The starting design was a 94-residue minibinder that laid two helices against a largely loop-built face of its target, a Cupin 2 conserved barrel domain-containing protein from the Patescibacteria group.

Target sequence: MKPQKYSFSETRKVDLGSKVIYEYPTFSKSLSIAKMVVKGRHPKNPETFILEHVCQFVIYILSGSGKIYVGEGCFDMAVGDAVFVPKEHTFAVEGSLEYITVDNPAFFPEQSEEVHEPK

Starting binder sequence: SREEREREIRARMMEILAALIEELAEASDETGGGDEEVEEDLAAARSYLGQVFRAYKAGNIRAAQRVFREFVDRFRDEIREVGFSESDYRDLAL

A model of the two together, with the target as the first chain:
């Protein structure tokens, strides 16, 4: 692997409504990073959560405040806080938050699932 | 119950698929994406995981088991290398 730098201007914007994702180009298969903006709840349905089957990840809060549901638990989050989400644990984000995620291995959509109860 | 058993089977399939994908992702990084066989294997493993998912979401458990059997047939040695013996997955296929 050679060192690589990517600016924010190289991100791909994906607007999901309740969540905006800025995906950095993936140079590694073991690590990926994205910036997220959530207003309200994502997923929007309060009975819905995201389950990552392969990727584990860290969330680091850049601005705002809110809650992050992990498994059957919940954490109040403020600027500078970080939370670890192991694979096979559900998560959801609620509030007005701007944050980054760092995934291991690099995120790929085939391993991500919306589920209807926390795990 | 049948539903509980099906969830357990799915979880075991996903565990094995995930372990292999993690190993192949690491191998891909070690070669900087330059090993064509590793890249093909990583893409295939990710595809098998997606196919298993789609089959379960469609309620087609037999299709999921057939896809998993194809995955095992292709990656038997690699599955062993990441820590799974045949007894760990033999019952997961049709």
């Amino acid at each position: 692997m050679k060192p690589q730098k990517y600016s924010f201007s190289e991100t791909r914007k994906v607007d999901l409504g309740s969540k905006v994702i800025y995906e950095y180009p993936t140079f590694s298969k073991s690590l990926s990073i994205a910036k997220m903006v959530v207003k309200g709840r994502h997923p929007k349905n309060p009975e819905t959560f995201i389950l990552e089957h392969v990727c584990q990840f860290v969330i680091y809060i850049l601005s705002g405040s809110g809650k992050i549901y992990v498994g059957e638990g919940c954490f109040d989050m403020a600027v500078g806080d970080a939370v670890f989400v192991p694979k096979e644990h559900t998560f959801a984000v609620e509030g007005s938050l701007e944050y980054i995620t760092v995934d291991n291995p690099a995120f790929f959509p085939e391993q991500s699932e919306e589920v209807h109860e926390p795990k | 119950s049948r539903e509980e058993r099906e969830r357990e089977i799915r979880a075991r399939m996903m565990e094995i698929l995930a372990a292999l994908i993690e190993e192949l992702a690491e191998a891909s990084d070690e070669t900087g994406g330059g090993d064509e066989e590793v890249e093909e294997d990583l893409a295939a493993a990710r595809s098998y995981l997606g196919q298993v998912f789609r089959a379960y979401k469609a309620g087609n458990i037999r299709a999921a088991q057939r896809v998993f059997r194809e995955f095992v047939d292709r990656f038997r040695d690699e599955i062993r290398e990441v820590g799974f013996s045949e007894s760990d997955y033999r019952d997961l296929a049709l």

Along the binder's first helix, R10 formed a salt bridge with target E113, A18 rested against V54, and I21 against F108. Binder E22 paired with target K87 and lay against P105. Binder A25, S28 and D29 gathered around target K29, with D29 hydrogen bonding to the target loop from S28 to S30. On the second helix, binder L42 met target K29, R46 lay along F108, L49 touched E110 and Q111, and F53 reached E113.

All structures and outcomes here were computed by modelling the complex, and none was measured in an experiment. Each design was built on the incumbent, the best design up to that point, and compared with it.

The first design changed L to R at position 49, and predicted affinity fell sharply. Leucine had sat against target E110 and Q111, whereas the arginine design could not be placed reliably on the target. A long, charged side chain may have been hard to accommodate there, even with a glutamate nearby. The starting design remained the incumbent.

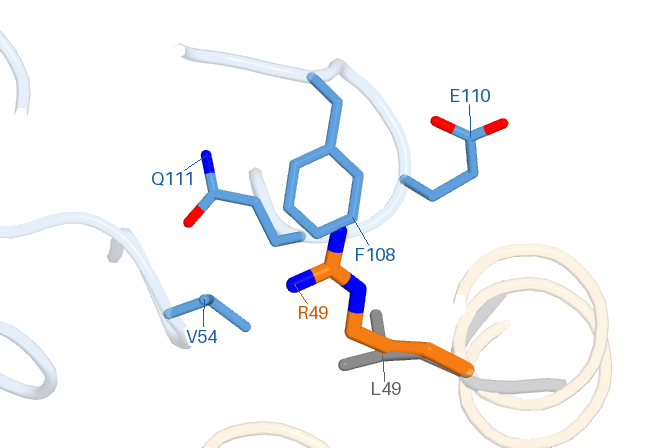
Close-up of L to R at binder position 49, laid onto the earlier design's pose, with the old side chain gray, the new one orange, and target V54, F108, E110 and Q111 blue. Only one of the repeated predictions is pictured each time, with dashes for its possible hydrogen bonds; a bond that most other predictions lack is treated as absent in the text.

Substituting F to Y at position 53 left predicted affinity about level. Both rings leaned against target E113, and the added hydroxyl found no hydrogen bond partner on the target. Phenylalanine stayed.

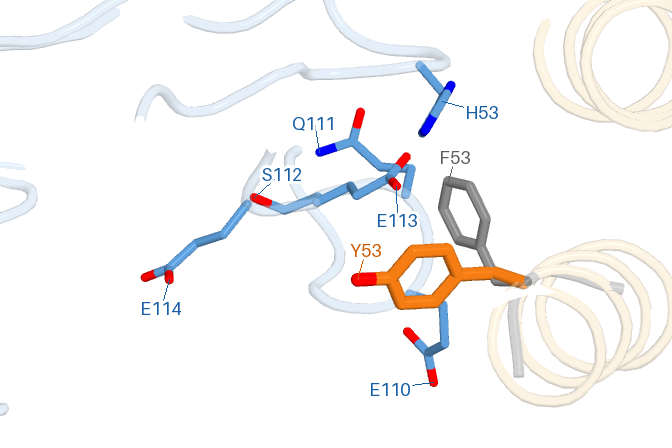
F to Y at binder position 53, with target H53 and E110 through E114.

The next design combined E to S at position 26, E to Q at position 39 and R to L at position 46. It was predicted to impair binding severely, and no dependable pose emerged. Binder E26 and E39 had only grazed target S30 and K29, respectively, while R46 had lain against F108. That made position 46 a suspect, but removing negative charge near a target lysine could also have mattered. All three substitutions were dropped.

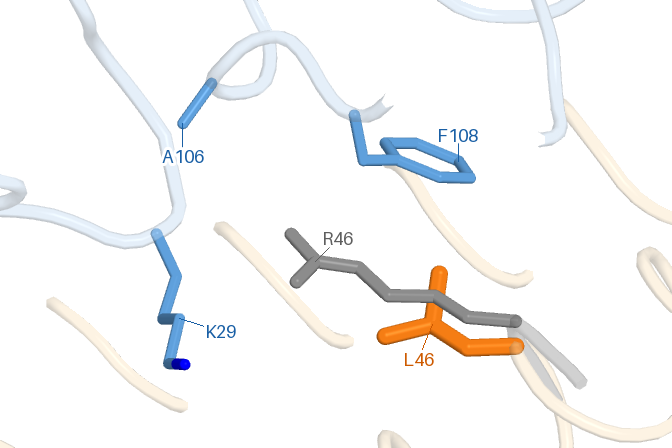
R to L at binder position 46, with target K29, A106 and F108.

With L to V at position 49, predicted affinity rose substantially. Leucine had contacted target E110 and Q111; valine kept Q111 and traded the glutamate for F108. The shorter, branched side chain probably let the helix settle against a hydrophobic partner better suited to it. Elsewhere, binder R7 gained a salt bridge with target E117. This design became the incumbent.

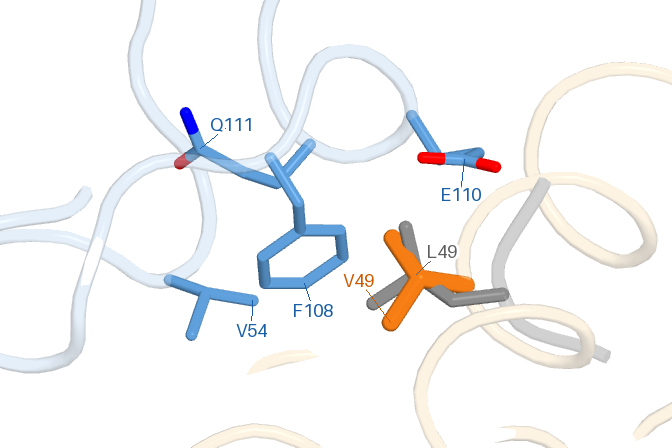
L to V at binder position 49, with target V54, F108, E110 and Q111.

Changing G to N at position 50 was predicted to impair binding. Glycine had scarcely brushed target E110, while asparagine pressed against it, and binder F53 picked up contact with Q111. The added contact may have amounted to crowding where the helix passed close to the target. Glycine was retained.

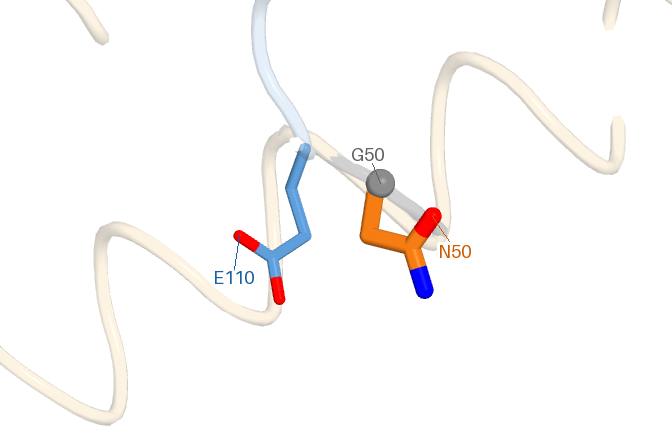
G to N at binder position 50, with target E110.

E to Q at position 22 made no appreciable difference to predicted affinity. Glutamate had formed a salt bridge with target K87 and rested on P105, whereas glutamine only skimmed N104 and P105. The ion pair apparently contributed little, as is common when such pairs are exposed to water. The incumbent stood.

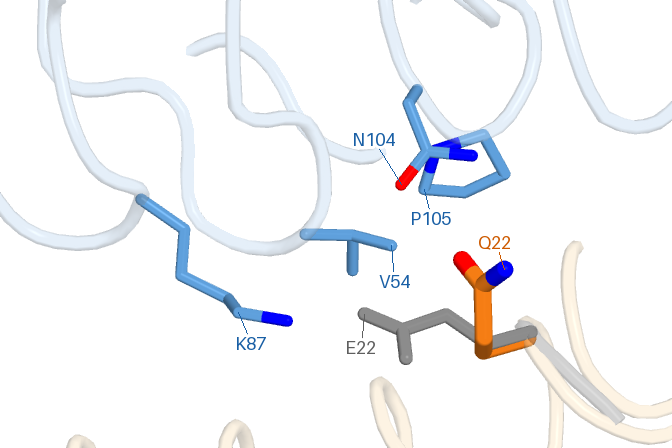
E to Q at binder position 22, with target V54, K87, N104 and P105.

A design carrying M to S at position 14, D to G at position 29 and R to E at position 46 brought a steep fall in predicted affinity. Its position on the target was uncertain. In the incumbent, binder M14 had rested against target H53 and R46 against F108, while D29 had touched M1 and hydrogen bonded to S28, S30 and the backbone of K29 and S30. Losing that network was a plausible cause, but the other substitutions could have been equally responsible. None was kept.

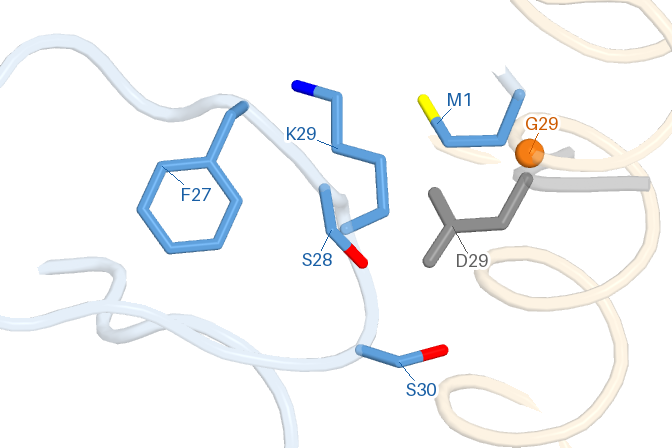
D to G at binder position 29, with target M1 and F27 through S30.

Predicted affinity held steady with E to N at position 22. Asparagine preserved the contact with target P105 and gave up the salt bridge with K87. Together with the glutamine result, this suggested that the position did not need a negative charge. Glutamate remained in the incumbent.

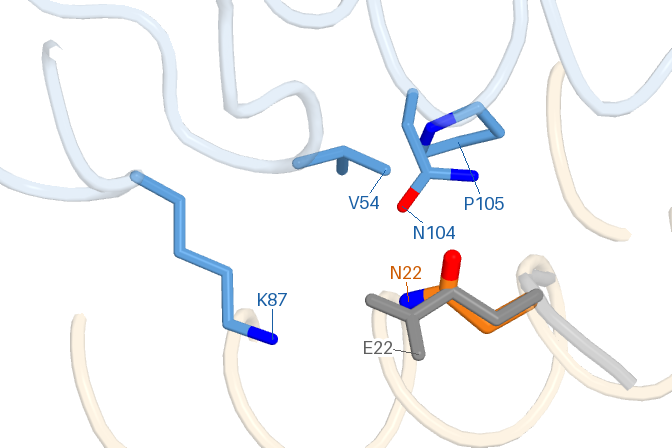
E to N at binder position 22, with target V54, K87, N104 and P105.

When the substitution was G to R at position 50, predicted affinity fell. Where glycine had made only glancing contact, arginine lay against target E110 and formed a salt bridge with it. Neutral and positive side chains had now both reached E110 without benefit, which suggested that room mattered more here than complementary charge. Glycine stayed again.

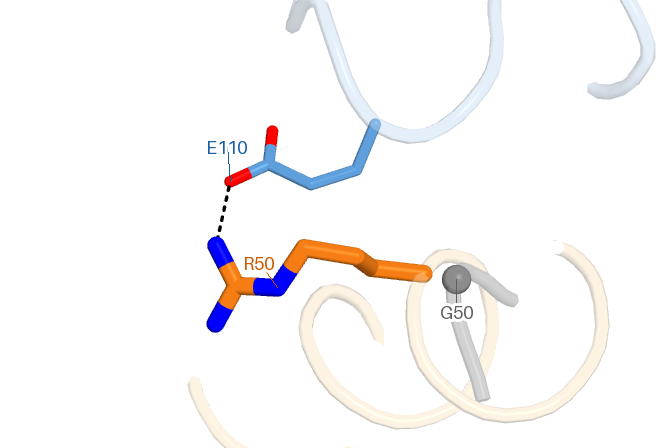
G to R at binder position 50, with target E110.

F to R at position 53 was predicted to improve binding. In the incumbent, the phenylalanine had been only loosely in touch with target E110 and E113. Arginine lay against target H53 and E113 and donated a hydrogen bond to the backbone of E110. This polar, acidic stretch of the target probably suited a polar side chain better than an aromatic ring. The design took over as incumbent.

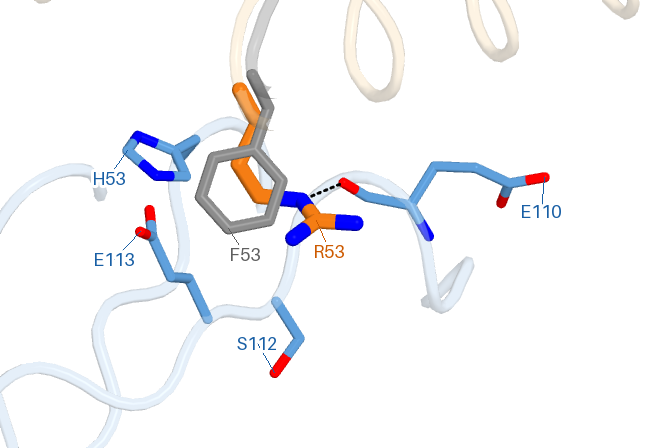
F to R at binder position 53, with target H53, E110, S112 and E113.

The following design changed R to N at position 53, with predicted affinity essentially unchanged. Asparagine lost the backbone hydrogen bond and merely brushed target H53 and E110, while binder K57 moved against E113. Arginine's particular contacts therefore seemed dispensable, either because K57 compensated or because replacing the ring with something polar had been the useful step. Arginine was carried forward.

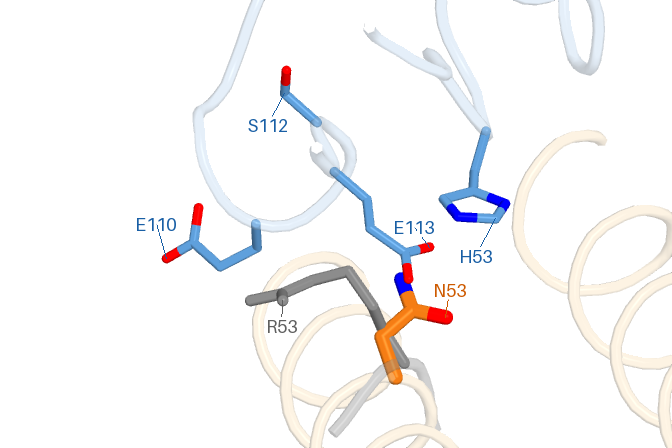
R to N at binder position 53, with target H53, E110, S112 and E113.

Predicted affinity fell with L to F at position 42. Both side chains sat against target K29, and binder S28 even gained a hydrogen bond to that lysine. The contacts did not explain the decline, and leucine was kept.

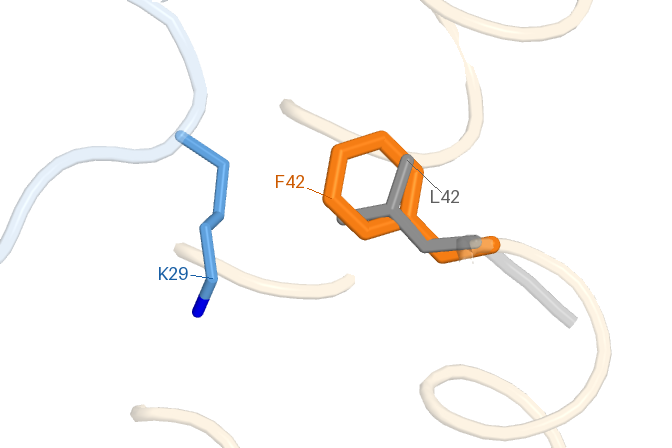
L to F at binder position 42, with target K29.

V to F at position 49 was predicted to impair binding greatly. In the incumbent, valine nestled among target V54, F108 and Q111. Phenylalanine kept V54 and Q111 and reached target H53 but lost F108, and a new hydrogen bond from binder K57 to the backbone of E114 did not make up for the change. Leucine, arginine and phenylalanine all fared far worse than valine here, pointing to a site with space for only a compact side chain. Valine stayed.

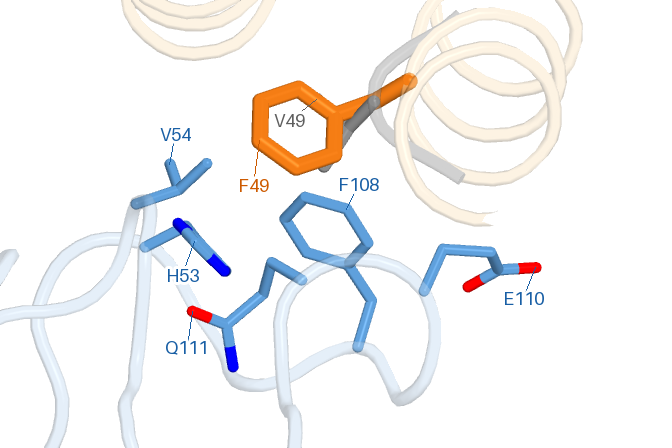
V to F at binder position 49, with target H53, V54, F108, E110 and Q111.

For L to Y at position 42, predicted affinity was about the same as the incumbent's. Tyrosine, like leucine, rested against target K29. That lysine also gained a hydrogen bond from binder S28 and a salt bridge with binder E39, and binder R46 came into contact with target E110. These additions might have offset a cost of the ring seen with phenylalanine, but they brought no net advantage. Leucine remained.

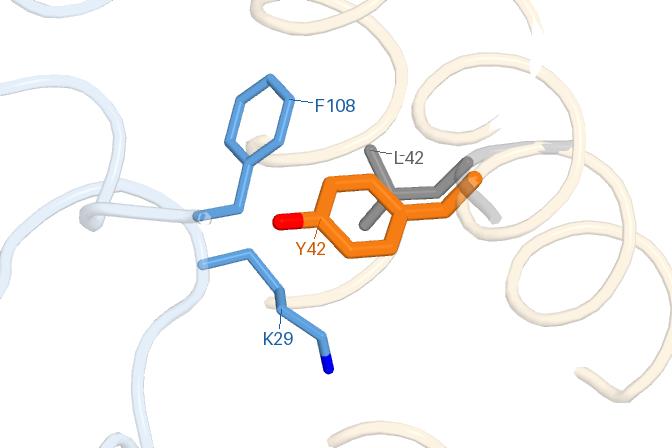
L to Y at binder position 42, with target K29 and F108.

Introducing K to Y at position 57 had little effect on predicted affinity. Lysine had been at the fringe of target E113, whereas tyrosine lay against it and hydrogen bonded to it. Binder R53 added a salt bridge with E113 and a hydrogen bond to the backbone of S112, but V49 lost contact with target V54. Polar gains at the edge may have been cancelled by looser packing at the center. The substitution was not adopted.

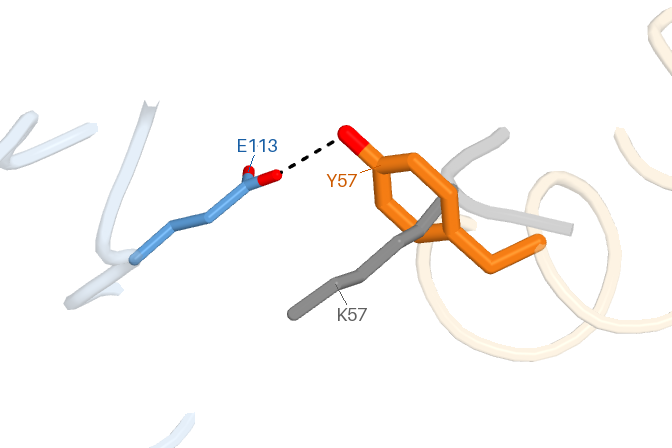
K to Y at binder position 57, with target E113.

A to L at position 25 sent predicted affinity far down. Alanine's methyl group had fitted against target K29, and with leucine the model found no convincing arrangement of the complex. The larger side chain probably kept the first helix from approaching the target loop. Alanine was retained.

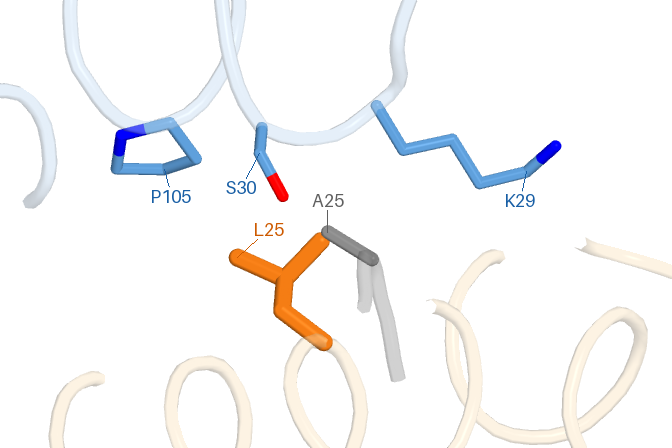
A to L at binder position 25, with target K29, S30 and P105.

With A to F at position 18, the design was predicted to bind much more weakly. Alanine had touched target V54, and the ring extended beyond it to K87 and P105. Binder E22 lost its contacts with both of those residues. Since weakening the E22 contacts had been tolerated before, the likelier problem was the ring's bulk wedged between the helix and the target. The incumbent was unchanged.

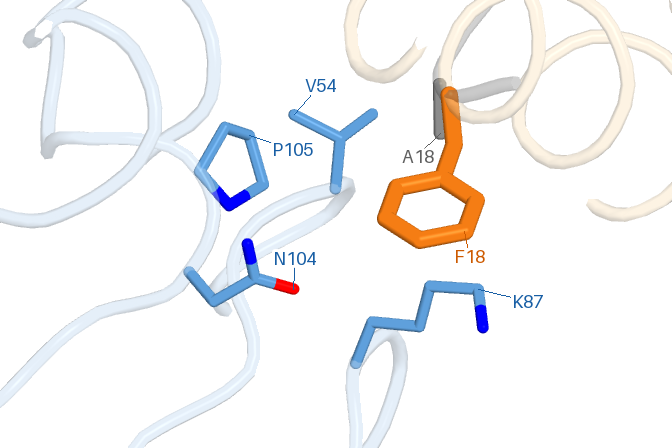
A to F at binder position 18, with target V54, K87, N104 and P105.

The next design made R to E at position 7, E to K at position 15 and S to Y at position 28, and predicted affinity rose. Position 7 exchanged a salt bridge with target E117 for one with K119. Position 15 had no consistent target contact before or after. Tyrosine at binder position 28 lay against target K29 as serine had, presumably offering the lysine a broader surface. Binder R10 gained a hydrogen bond to target H53 and a salt bridge with E88. Less favorably, binder R46 came near the like charge of target K29, and binder D29 no longer rested against that lysine. No single substitution could be credited, and all three passed into the new incumbent.

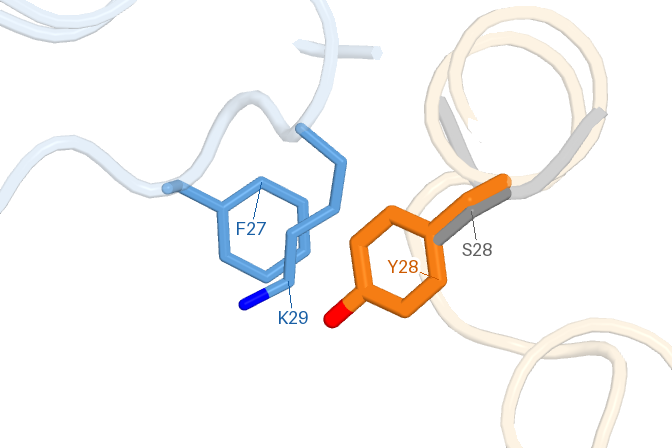
S to Y at binder position 28, with target F27 and K29.

Combining E to D at position 7, A to V at position 25 and R to M at position 46 produced a large drop in predicted affinity. Aspartate lost the salt bridge with target K119 and sat near the like charge of E117. Valine spread from target K29 onto S30 and P105, while methionine kept the F108 contact and removed the positive charge near K29. Binder I21 gained target V54, but R10 lost its bonds to H53 and E88, and E22 left P105. Crowding at position 25 would agree with the leucine result, though the causes could not be separated. The incumbent was kept.

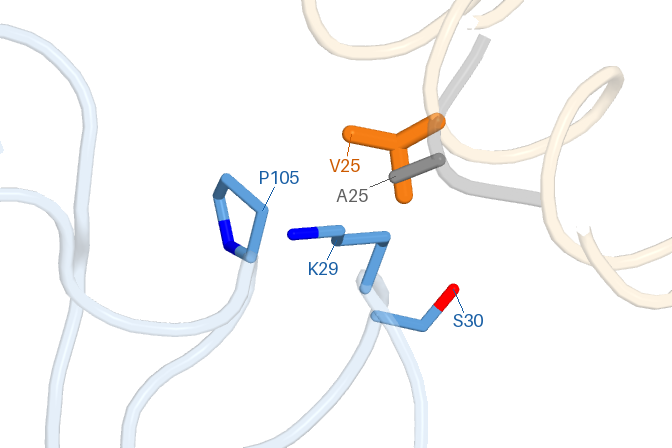
A to V at binder position 25, with target K29, S30 and P105.

The best design overall was therefore the one carrying R to E at position 7, E to K at position 15, S to Y at position 28, L to V at position 49 and F to R at position 53. Its predicted affinity was far above that of the starting design, and its interface was modelled with confidence.

Final binder sequence: SREEREEEIRARMMKILAALIEELAEAYDETGGGDEEVEEDLAAARSYVGQVRRAYKAGNIRAAQRVFREFVDRFRDEIREVGFSESDYRDLAL

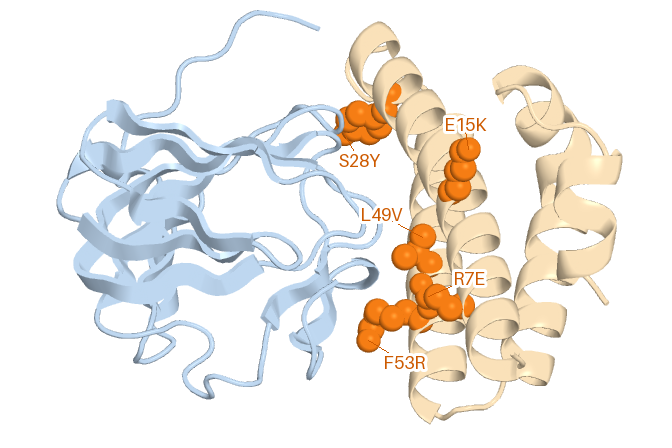
The whole final complex, with the target pale blue, the binder pale orange, and the side chains that differ from the start as orange spheres.

Above all, the predictions favored a close fit made with small side chains. Binder position 49 did best with a compact hydrophobic residue, valine, against target V54, F108 and Q111. Positions 18 and 25 preferred alanine against target V54 and K29, respectively, and position 50 preferred glycine beside E110. Larger residues at these positions lowered predicted affinity even when they added contacts.

Around that center, the best design retained binder M14 against target H53, I21 and R46 against F108, and D29 hydrogen bonded to the target loop from S28 to S30. None was varied alone, so their individual importance remained uncertain, though every design that replaced R46 fared far worse. Beside target K29, leucine or tyrosine served at binder position 42, while phenylalanine was disfavored. Binder E7 and Y28 were supported only as a set with K15.

The polar edges were more forgiving. Near target H53, E110 and E113, the predictions favored arginine or asparagine over an aromatic ring at binder position 53. Position 22 accepted glutamate, glutamine or asparagine, and position 57 accepted lysine or tyrosine. What the predictions argued against was adding bulk where the helices lay close to the target, even for the sake of a new salt bridge.